The target is a TOBE domain-containing protein from Nitrospiraceae, and the sequence shown may be a single domain of it.

Target sequence: MISAQNQVKGRITNIQSGEAMSLVTIQAGDHTVVSAVTNHGVKGLALKANDSVTAVVKSTEAMLIKDGGAQIKISARNLFKGQVESIDKGEAMGFVKVSAGSLHLGAAITRQSLDEMQLAAGTPVTVAIKATEVMLIKE

The site combines the target's N-terminal segment with a strand surface around F95, G106 and A108. Charged D88 and K97 border this surface, and a loop running from G90 to A92 leads into M93.

The starting design is a 76-residue minibinder: QDGRELAKLVLDEDPNYPAFDDYSPAGQSNIPAFARFFMSSFRFEQGEPNLTAEEVFARLSPDEKEQFRADAEEFA

Predicted complex (target, then binder):
């Protein structure tokens, strides 16, 4: 359900452990979602490959990149290419739904950004989400 | 329109949160936009594209209503 939080159900395919942090890779339909979780969190939730999880991302942490054909290097590990599905405008805020294949993601951005980017239904965009902003819920 | 209707139904139900009309003009603009965004997602997940604000409200759990109120306050 999209609200102020995006909830994406998937299955863990890999956990790459570092000294303090682990990268958890999740298969959600045809998409890969990456979450950076503390090793404490991995142990506390007993995360392992093949676990079913829900990836949770606040809509305020989802960035939009307007596809202009230019390559952009960005540190966010989650890049979901799609198009604007719909826009709901307030005086100071804009709420944008994006269809990226089977994923339906919401982004809450400023009205100024919405207007400056000239977003409209059908506009090609990429949703960018930092791996550190992806929370995991087991089952 | 129906965004405003949902916002009033959810916010005015709980006296521990400001009523819709108590928000600033910016809040009274942003919150209905959030509510429309919320309802669009709800309708999609229910497979019922024509649910009214009242029908959406009636289907929200207490926890979903509380989350809506918190989100509305964030965006106000």
């Amino acid at each position: 359900m999209i609200s102020a939080q995006n909830q994406v159900k998937g299955r863990i395919t890999n956990i790459q452990s570092g000294e303090a942090m682990s990268l958890v890779t999740i298969q959600a339909g045809d998409h890969t979602v990456v979450s950076a979780v503390t090793n404490h969190g991995v142990k506390g939730l007993a995360l392992k490959a093949n676990d079913s999880v829900t990836a949770v991302v606040k809509s305020t942490e989802a960035m939009l990149i307007k596809d202009g054909g230019a390559q952009i290097k960005i540190s966010a590990r989650n890049l979901f290419k799609g198009q604007v599905e719909s826009i709901d405008k307030g005086e100071a805020m804009g709420f944008v739904k994006v269809s990226a294949g089977s994923l339906h993601l919401g982004a809450a951005i400023t009205r100024q950004s919405l207007d400056e980017m000239q977003l409209a239904a059908g506009t090609p965009v990429t949703v960018a989400i930092k791996a550190t902003e992806v929370m995991l819920i087991k089952e | 329109q129906d965004g405003r209707e949902l916002a009033k139904l959810v916010l005015d139900e709980d006296p521990n949160y400001p009523a819709f009309d108590d928000y600033s003009p910016a809040g009274q603009s942003n919150i209905p936009a959030f509510a429309r965004f919320f309802m669009s997602s709800f309708r999609f997940e229910q497979g019922e594209p024509n649910l009214t604000a009242e029908e959406v409200f009636a289907r929200l759990s207490p926890d979903e209503k509380e989350q809506f109120r918190a989100d509305a306050e964030e965006f106000a």

The binder's helix 2 extends from that loop across the strands to the target's N-terminus, while helix 4 lies against target A4, K58 and T60. All structures here are computed, and every gain, loss or lack of change in binding is a prediction rather than a measurement. Each variant is compared with the reference, the best design up to that point.

## Variant 1: S29→T

S29→T, in helix 2, is predicted to bind far worse. The serine rests against target E91 and hydrogen-bonds to its backbone, but with threonine the binder cannot be placed reliably. Since the hydroxyl is retained, the added methyl may crowd the loop or turn that hydroxyl away from its partner.

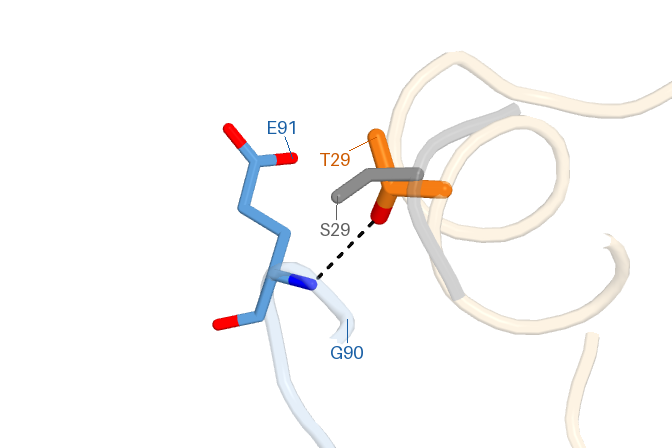
S29→T is shown with the old side chain in gray, the new one in orange, and target G90 and E91 in blue. Throughout, dashed lines are the polar contacts of just the one model drawn; the description keeps to bonds found in a majority of the models.

## Variant 2: R36→Y

The helix 2 mutation R36→Y sharply diminishes predicted binding. Arginine lies against target D88, forms a salt bridge with it and hydrogen-bonds to the backbone of target K89. The variant has no dependable bound structure. Tyrosine removes the complementary charge, and its rigid ring may also fit poorly here.

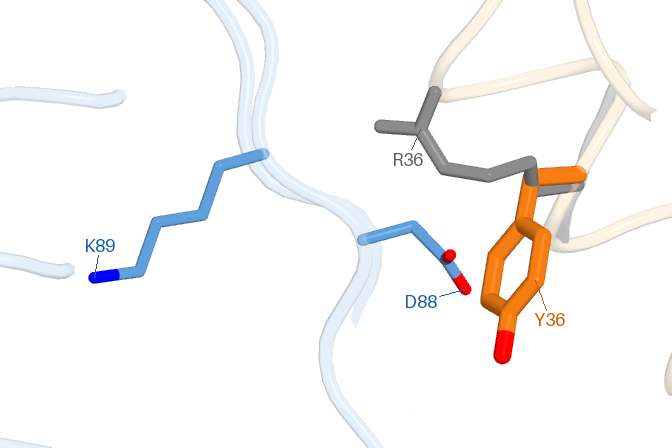
R36→Y is overlaid on the reference pose beside target D88 and K89.

## Variant 3: F75→L

With F75→L in helix 4, the design is predicted to bind much worse. The phenylalanine sits in a largely nonpolar patch formed by target A4, T60, M93, F95 and A108. Leucine's contacts are uncertain, but it is also hydrophobic, which suggests that the patch needs the ring's size and flat shape.

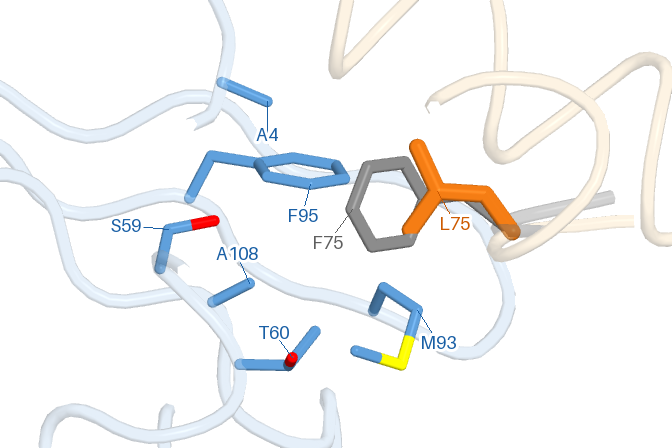
F75→L is shown among target A4, S59, T60, M93, F95 and A108.

## Variant 4: F37→E

A large loss of binding is predicted for F37→E in helix 2. The original ring covers target F95 and G106 and touches D88 and K97, whereas the variant yields no convincing complex. Glutamate would probably bury a charge against nonpolar surface, close to the like charge of target D88.

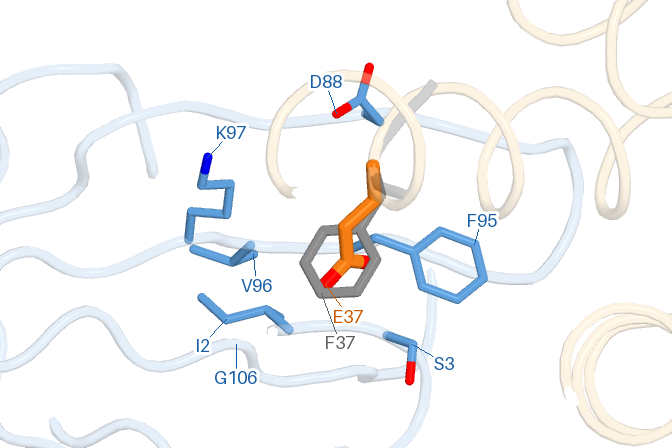
F37→E is laid onto the reference pose, with target residues including D88, F95, K97 and G106.

## Variant 5: R36→I, F44→R, E45→M

Together, R36→I, F44→R and E45→M in helix 2 are predicted to diminish binding greatly. In the reference, R36 pairs with target D88, F44 leans on target H104, and E45 only grazes target M1 and I2. The new side chains cannot be located with confidence. Losing the arginine plausibly contributes, but its share cannot be separated from the others.

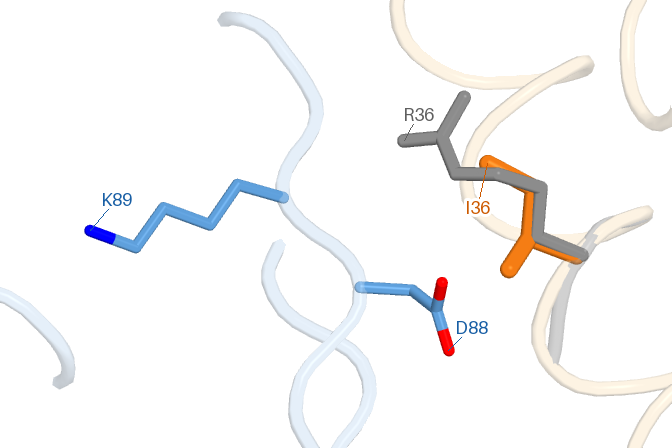
R36→I is superimposed on the reference pose near target D88 and K89.

## Variant 6: A33→K, E45→Y

The helix 2 pair A33→K and E45→Y is predicted to bind far worse. A33 tucks against target D88, K89 and F95, while E45 sits at the fringe by target M1 and I2. No clear binding arrangement emerges. Lysine may be too large for the alanine's space, although the tyrosine could also be responsible.

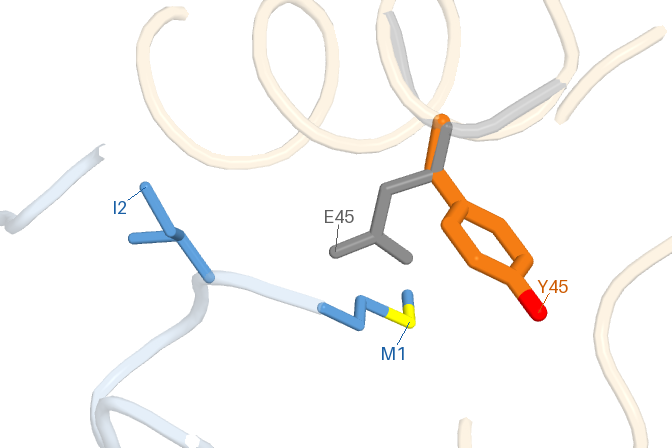
E45→Y is overlaid on the reference pose next to target M1 and I2.

## Variant 7: A26→V

A26→V, early in helix 2, is predicted to boost binding, and this variant becomes the reference. Alanine only brushes target E91, and valine lightly touches both E91 and A92. Elsewhere, binder R36 loses its packing against target D88. A little more nonpolar surface beside the loop may help, though such faint contacts do not fully explain the gain.

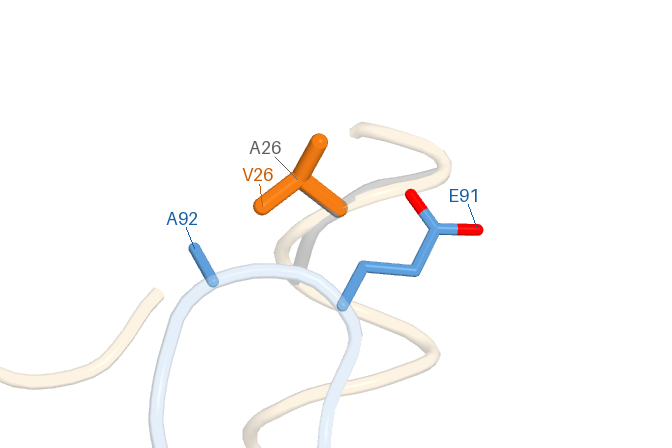
A26→V is shown beside target E91 and A92.

## Variant 8: V26→Y, E74→R

Predicted binding falls steeply with V26→Y in helix 2 and E74→R in helix 4. V26 skims the target's loop. E74, which forms a salt bridge with target K58 in the starting design, only grazes K58 and T60 in this reference. The variant's placement is unresolved. Tyrosine could crowd the loop, arginine could repel target K58, or both.

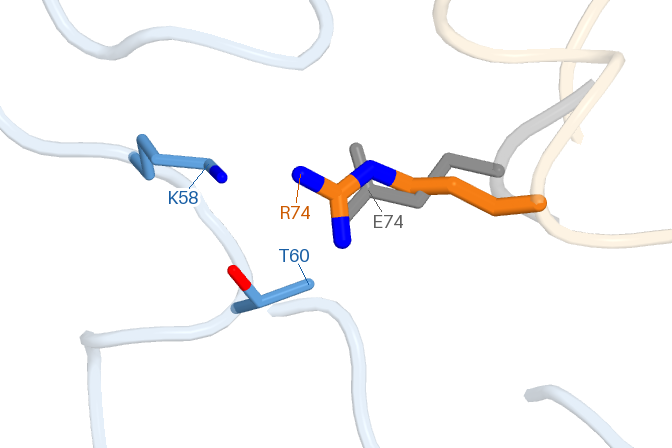
E74→R is laid onto the reference pose near target K58 and T60.

## Variant 9: P25→N, F37→Q, F75→Y

Combining P25→N and F37→Q in helix 2 with F75→Y in helix 4 is predicted to diminish binding severely. P25 hardly reaches target E91, but both phenylalanines press against the surface around target F95. The variant gives no trustworthy complex. Adding polar groups to this nonpolar contact is a likely cause, though no mutation is isolated.

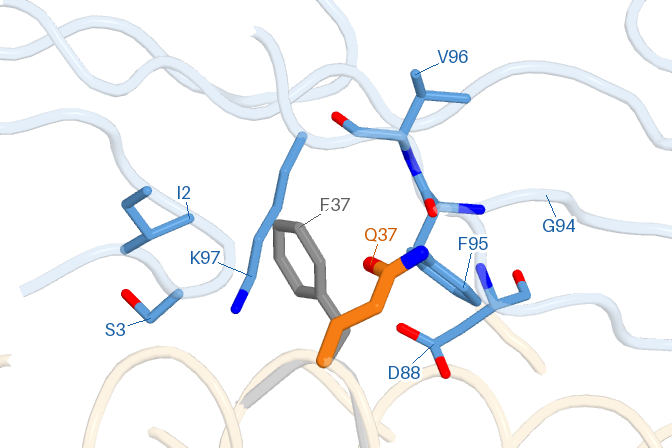
F37→Q is superimposed on the reference pose, with target residues including I2, D88, F95 and K97.

## Variant 10: F44→E, S61→T

The variant carrying F44→E in helix 2 and S61→T in a loop is predicted to bind better, and both mutations are carried forward. Position 44 gives up its contact with target H104 and places a negative charge near target E85, which is normally unfavorable. Position 61 makes no lasting target contact before or after. The contacts do not explain this gain.

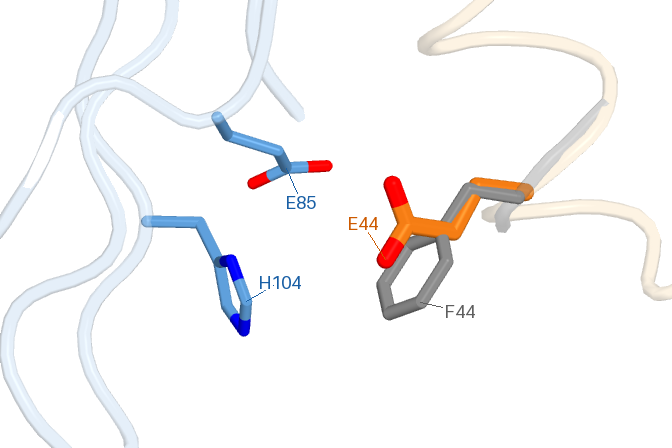
F44→E is shown with target E85 and H104.

## Variant 11: R36→Q

R36→Q in helix 2 is predicted to bind worse. Glutamine still rests against target D88, but the salt bridge and the hydrogen bond to the backbone of target K89 are gone. Arginine's charge and reach therefore seem to add something beyond packing.

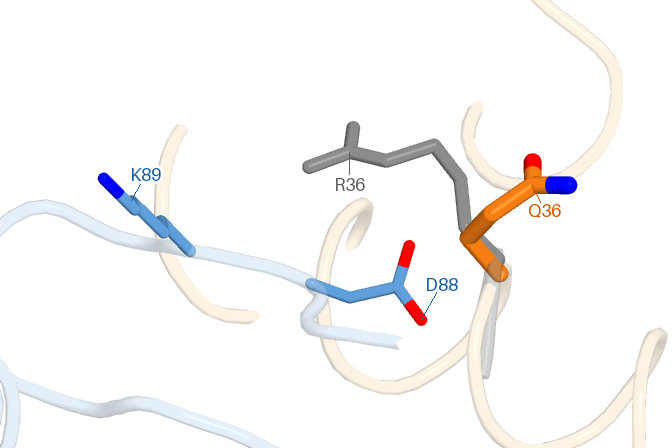
R36→Q is shown beside target D88 and K89.

## Variant 12: R36→A, E45→K

Weaker binding is predicted for R36→A with E45→K, both in helix 2. Alanine touches target D88 but loses arginine's polar interactions. Position 45 shifts from target M1 to I2, and binder F38 also loses contact with M1.

The paired mutations cannot be separated. Still, the alanine and glutamine variants suffer less than the tyrosine one, hinting that shape matters at position 36 as well as charge, although their references differ.

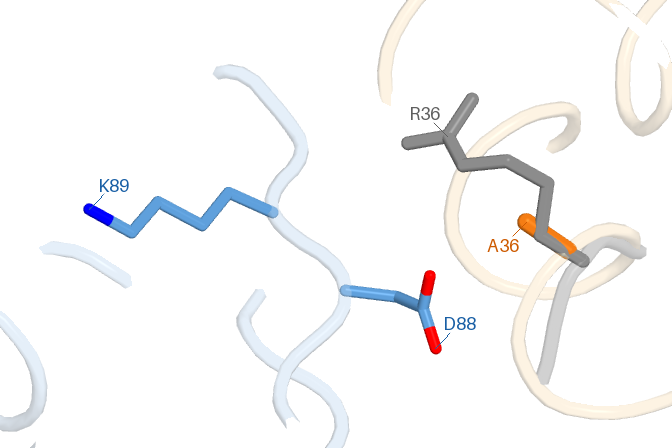
R36→A is shown next to target D88 and K89.

## Variant 13: D22→A, P32→V, Q67→E

D22→A in a loop, P32→V in helix 2 and Q67→E in helix 4 are together predicted to boost binding, and all three enter the reference. None of the original residues touches the target consistently. Afterwards, E67 just reaches target Q5, and binder V26 settles against target E91.

The benefit may be indirect. Replacing proline restores a backbone amide hydrogen and could change how helix 2 sits, but no single mutation can be credited.

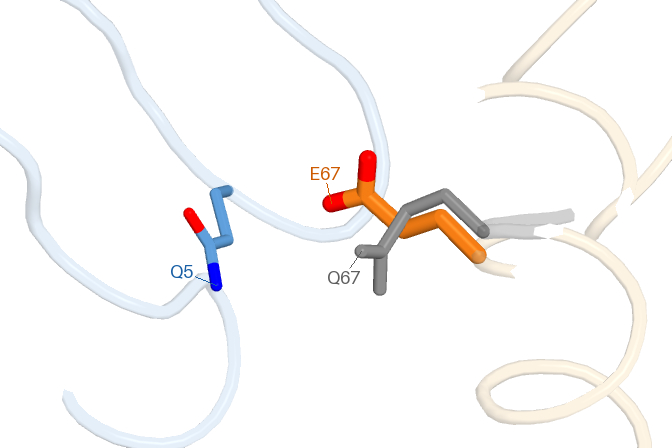
Q67→E is shown near target Q5.

## Variant 14: N30→W, F38→L, E45→I

With N30→W, F38→L and E45→I in helix 2, the design is predicted to bind far worse. N30 nestles against the target and hydrogen-bonds to the backbone of E91, A92 and M93. Binder F38 touches target S3, and E45 touches target M1. How the variant would sit is unclear. Bulky tryptophan cannot reproduce the amide's bonding pattern, making it the leading suspect, though the other mutations may contribute.

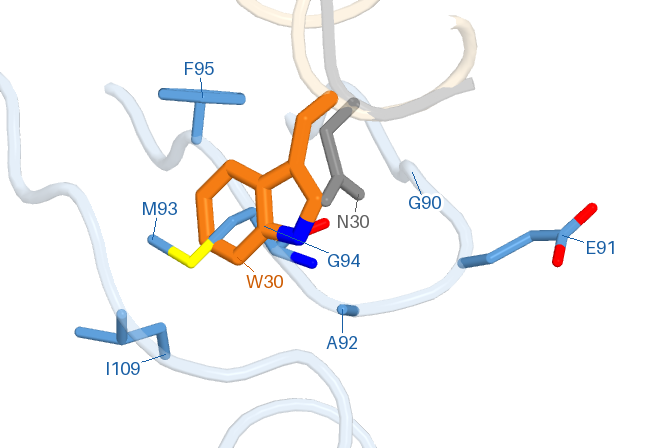
N30→W is overlaid on the reference pose, with target G90 through F95 and I109.

## Variant 15: D71→S

D71→S in helix 4 leaves predicted binding about the same and is not adopted. Aspartate lies against target A4, which serine only brushes. Neither that closer contact nor the negative charge appears to matter much.

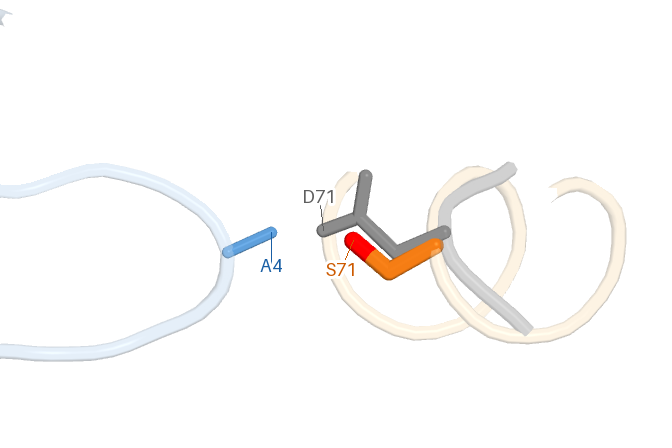
D71→S is shown beside target A4.

## Variant 16: F37→I

F37→I in helix 2 is predicted to diminish binding greatly. Isoleucine keeps contact with target D88, F95 and K97, but misses I2, S3 and G106, which the ring reaches. Binder F34 and F38 lose their contacts with target A4 and S3, respectively, and binder S40 loses its hydrogen bond to target K97.

New hydrogen bonds, from binder E67 to target S3 and from binder D71 to the backbone of target A4, do not compensate. The ring seems to seat the surrounding helix in a way that a smaller, branched hydrophobic side chain cannot.

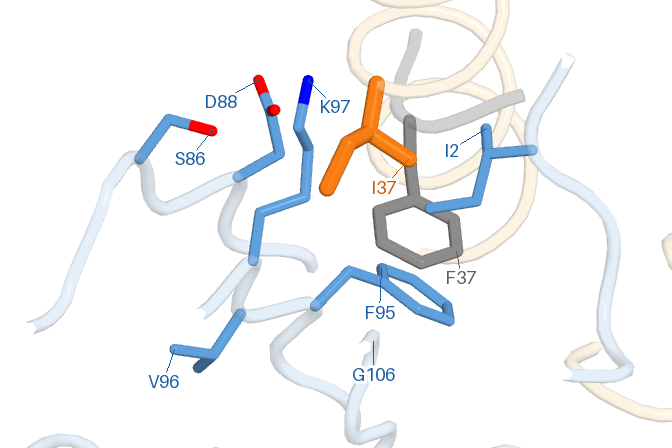
F37→I is shown among target residues including I2, D88, F95, K97 and G106.

## Variant 17: L6→F

Binding is predicted to be essentially unchanged by L6→F in helix 1, so the reference keeps its leucine. Neither side chain makes a persistent target contact, which fits a position outside the interface.

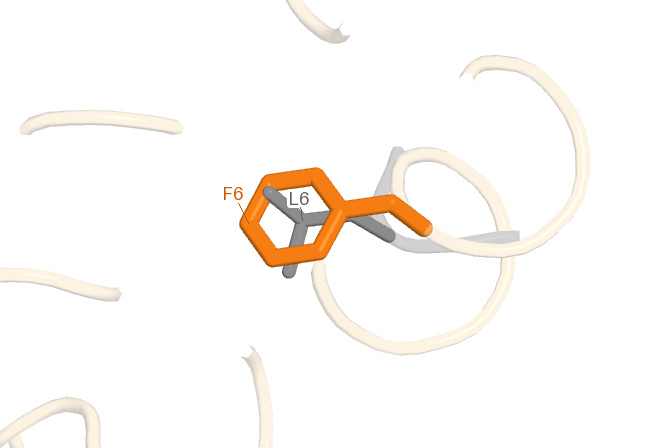
L6→F is shown with no target residue close enough to draw.

## The resulting design and the target's preferences

The best design overall is variant 13, which carries D22→A, A26→V, P32→V, F44→E, S61→T and Q67→E. It is predicted to bind far better than the starting design, and its interface is modelled with confidence.

Final sequence: QDGRELAKLVLDEDPNYPAFDAYSPVGQSNIVAFARFFMSSFREEQGEPNLTAEEVFARLTPDEKEEFRADAEEFA

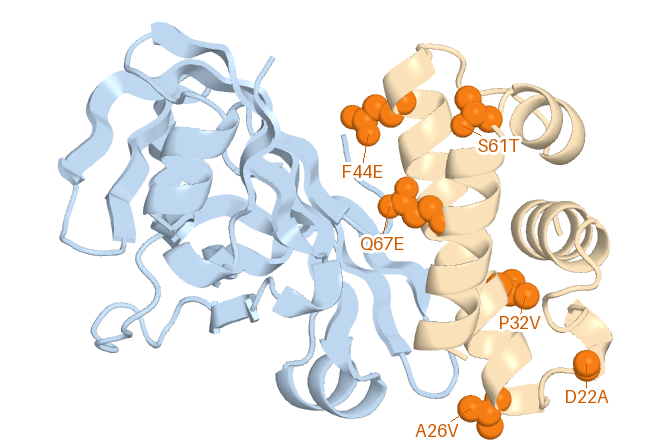
The final complex shows the target in pale blue and the binder in pale orange, with side chains that differ from the start as orange spheres.

The predictions favor phenylalanine at binder positions 37 and 75, covering the surface around target F95 alongside binder F34. Even the hydrophobic replacements tried at 37 and 75 are costly. At the target's loop, the favored side chains are small and polar, able to bond to exposed backbone: serine at 29 and, on less direct evidence, asparagine at 30.

Arginine is the preferred residue among those tried at 36, facing target D88, although the final model shows packing there without the earlier salt bridge. Valine is favored over alanine at 26, and position 33 probably needs to stay small. Binder S40 and S41 hydrogen-bond to target K97 in the final model but remain untested.

Positions 6 and 71 tolerate the substitutions tried, while the mutations at 22, 32, 44, 61 and 67 are supported only in their groups. Overall, the predictions favor refining the interface's edges and the supporting scaffold, while avoiding smaller or more polar residues at 37 and 75, loss of arginine at 36, and extra bulk at 29, 30 and 33.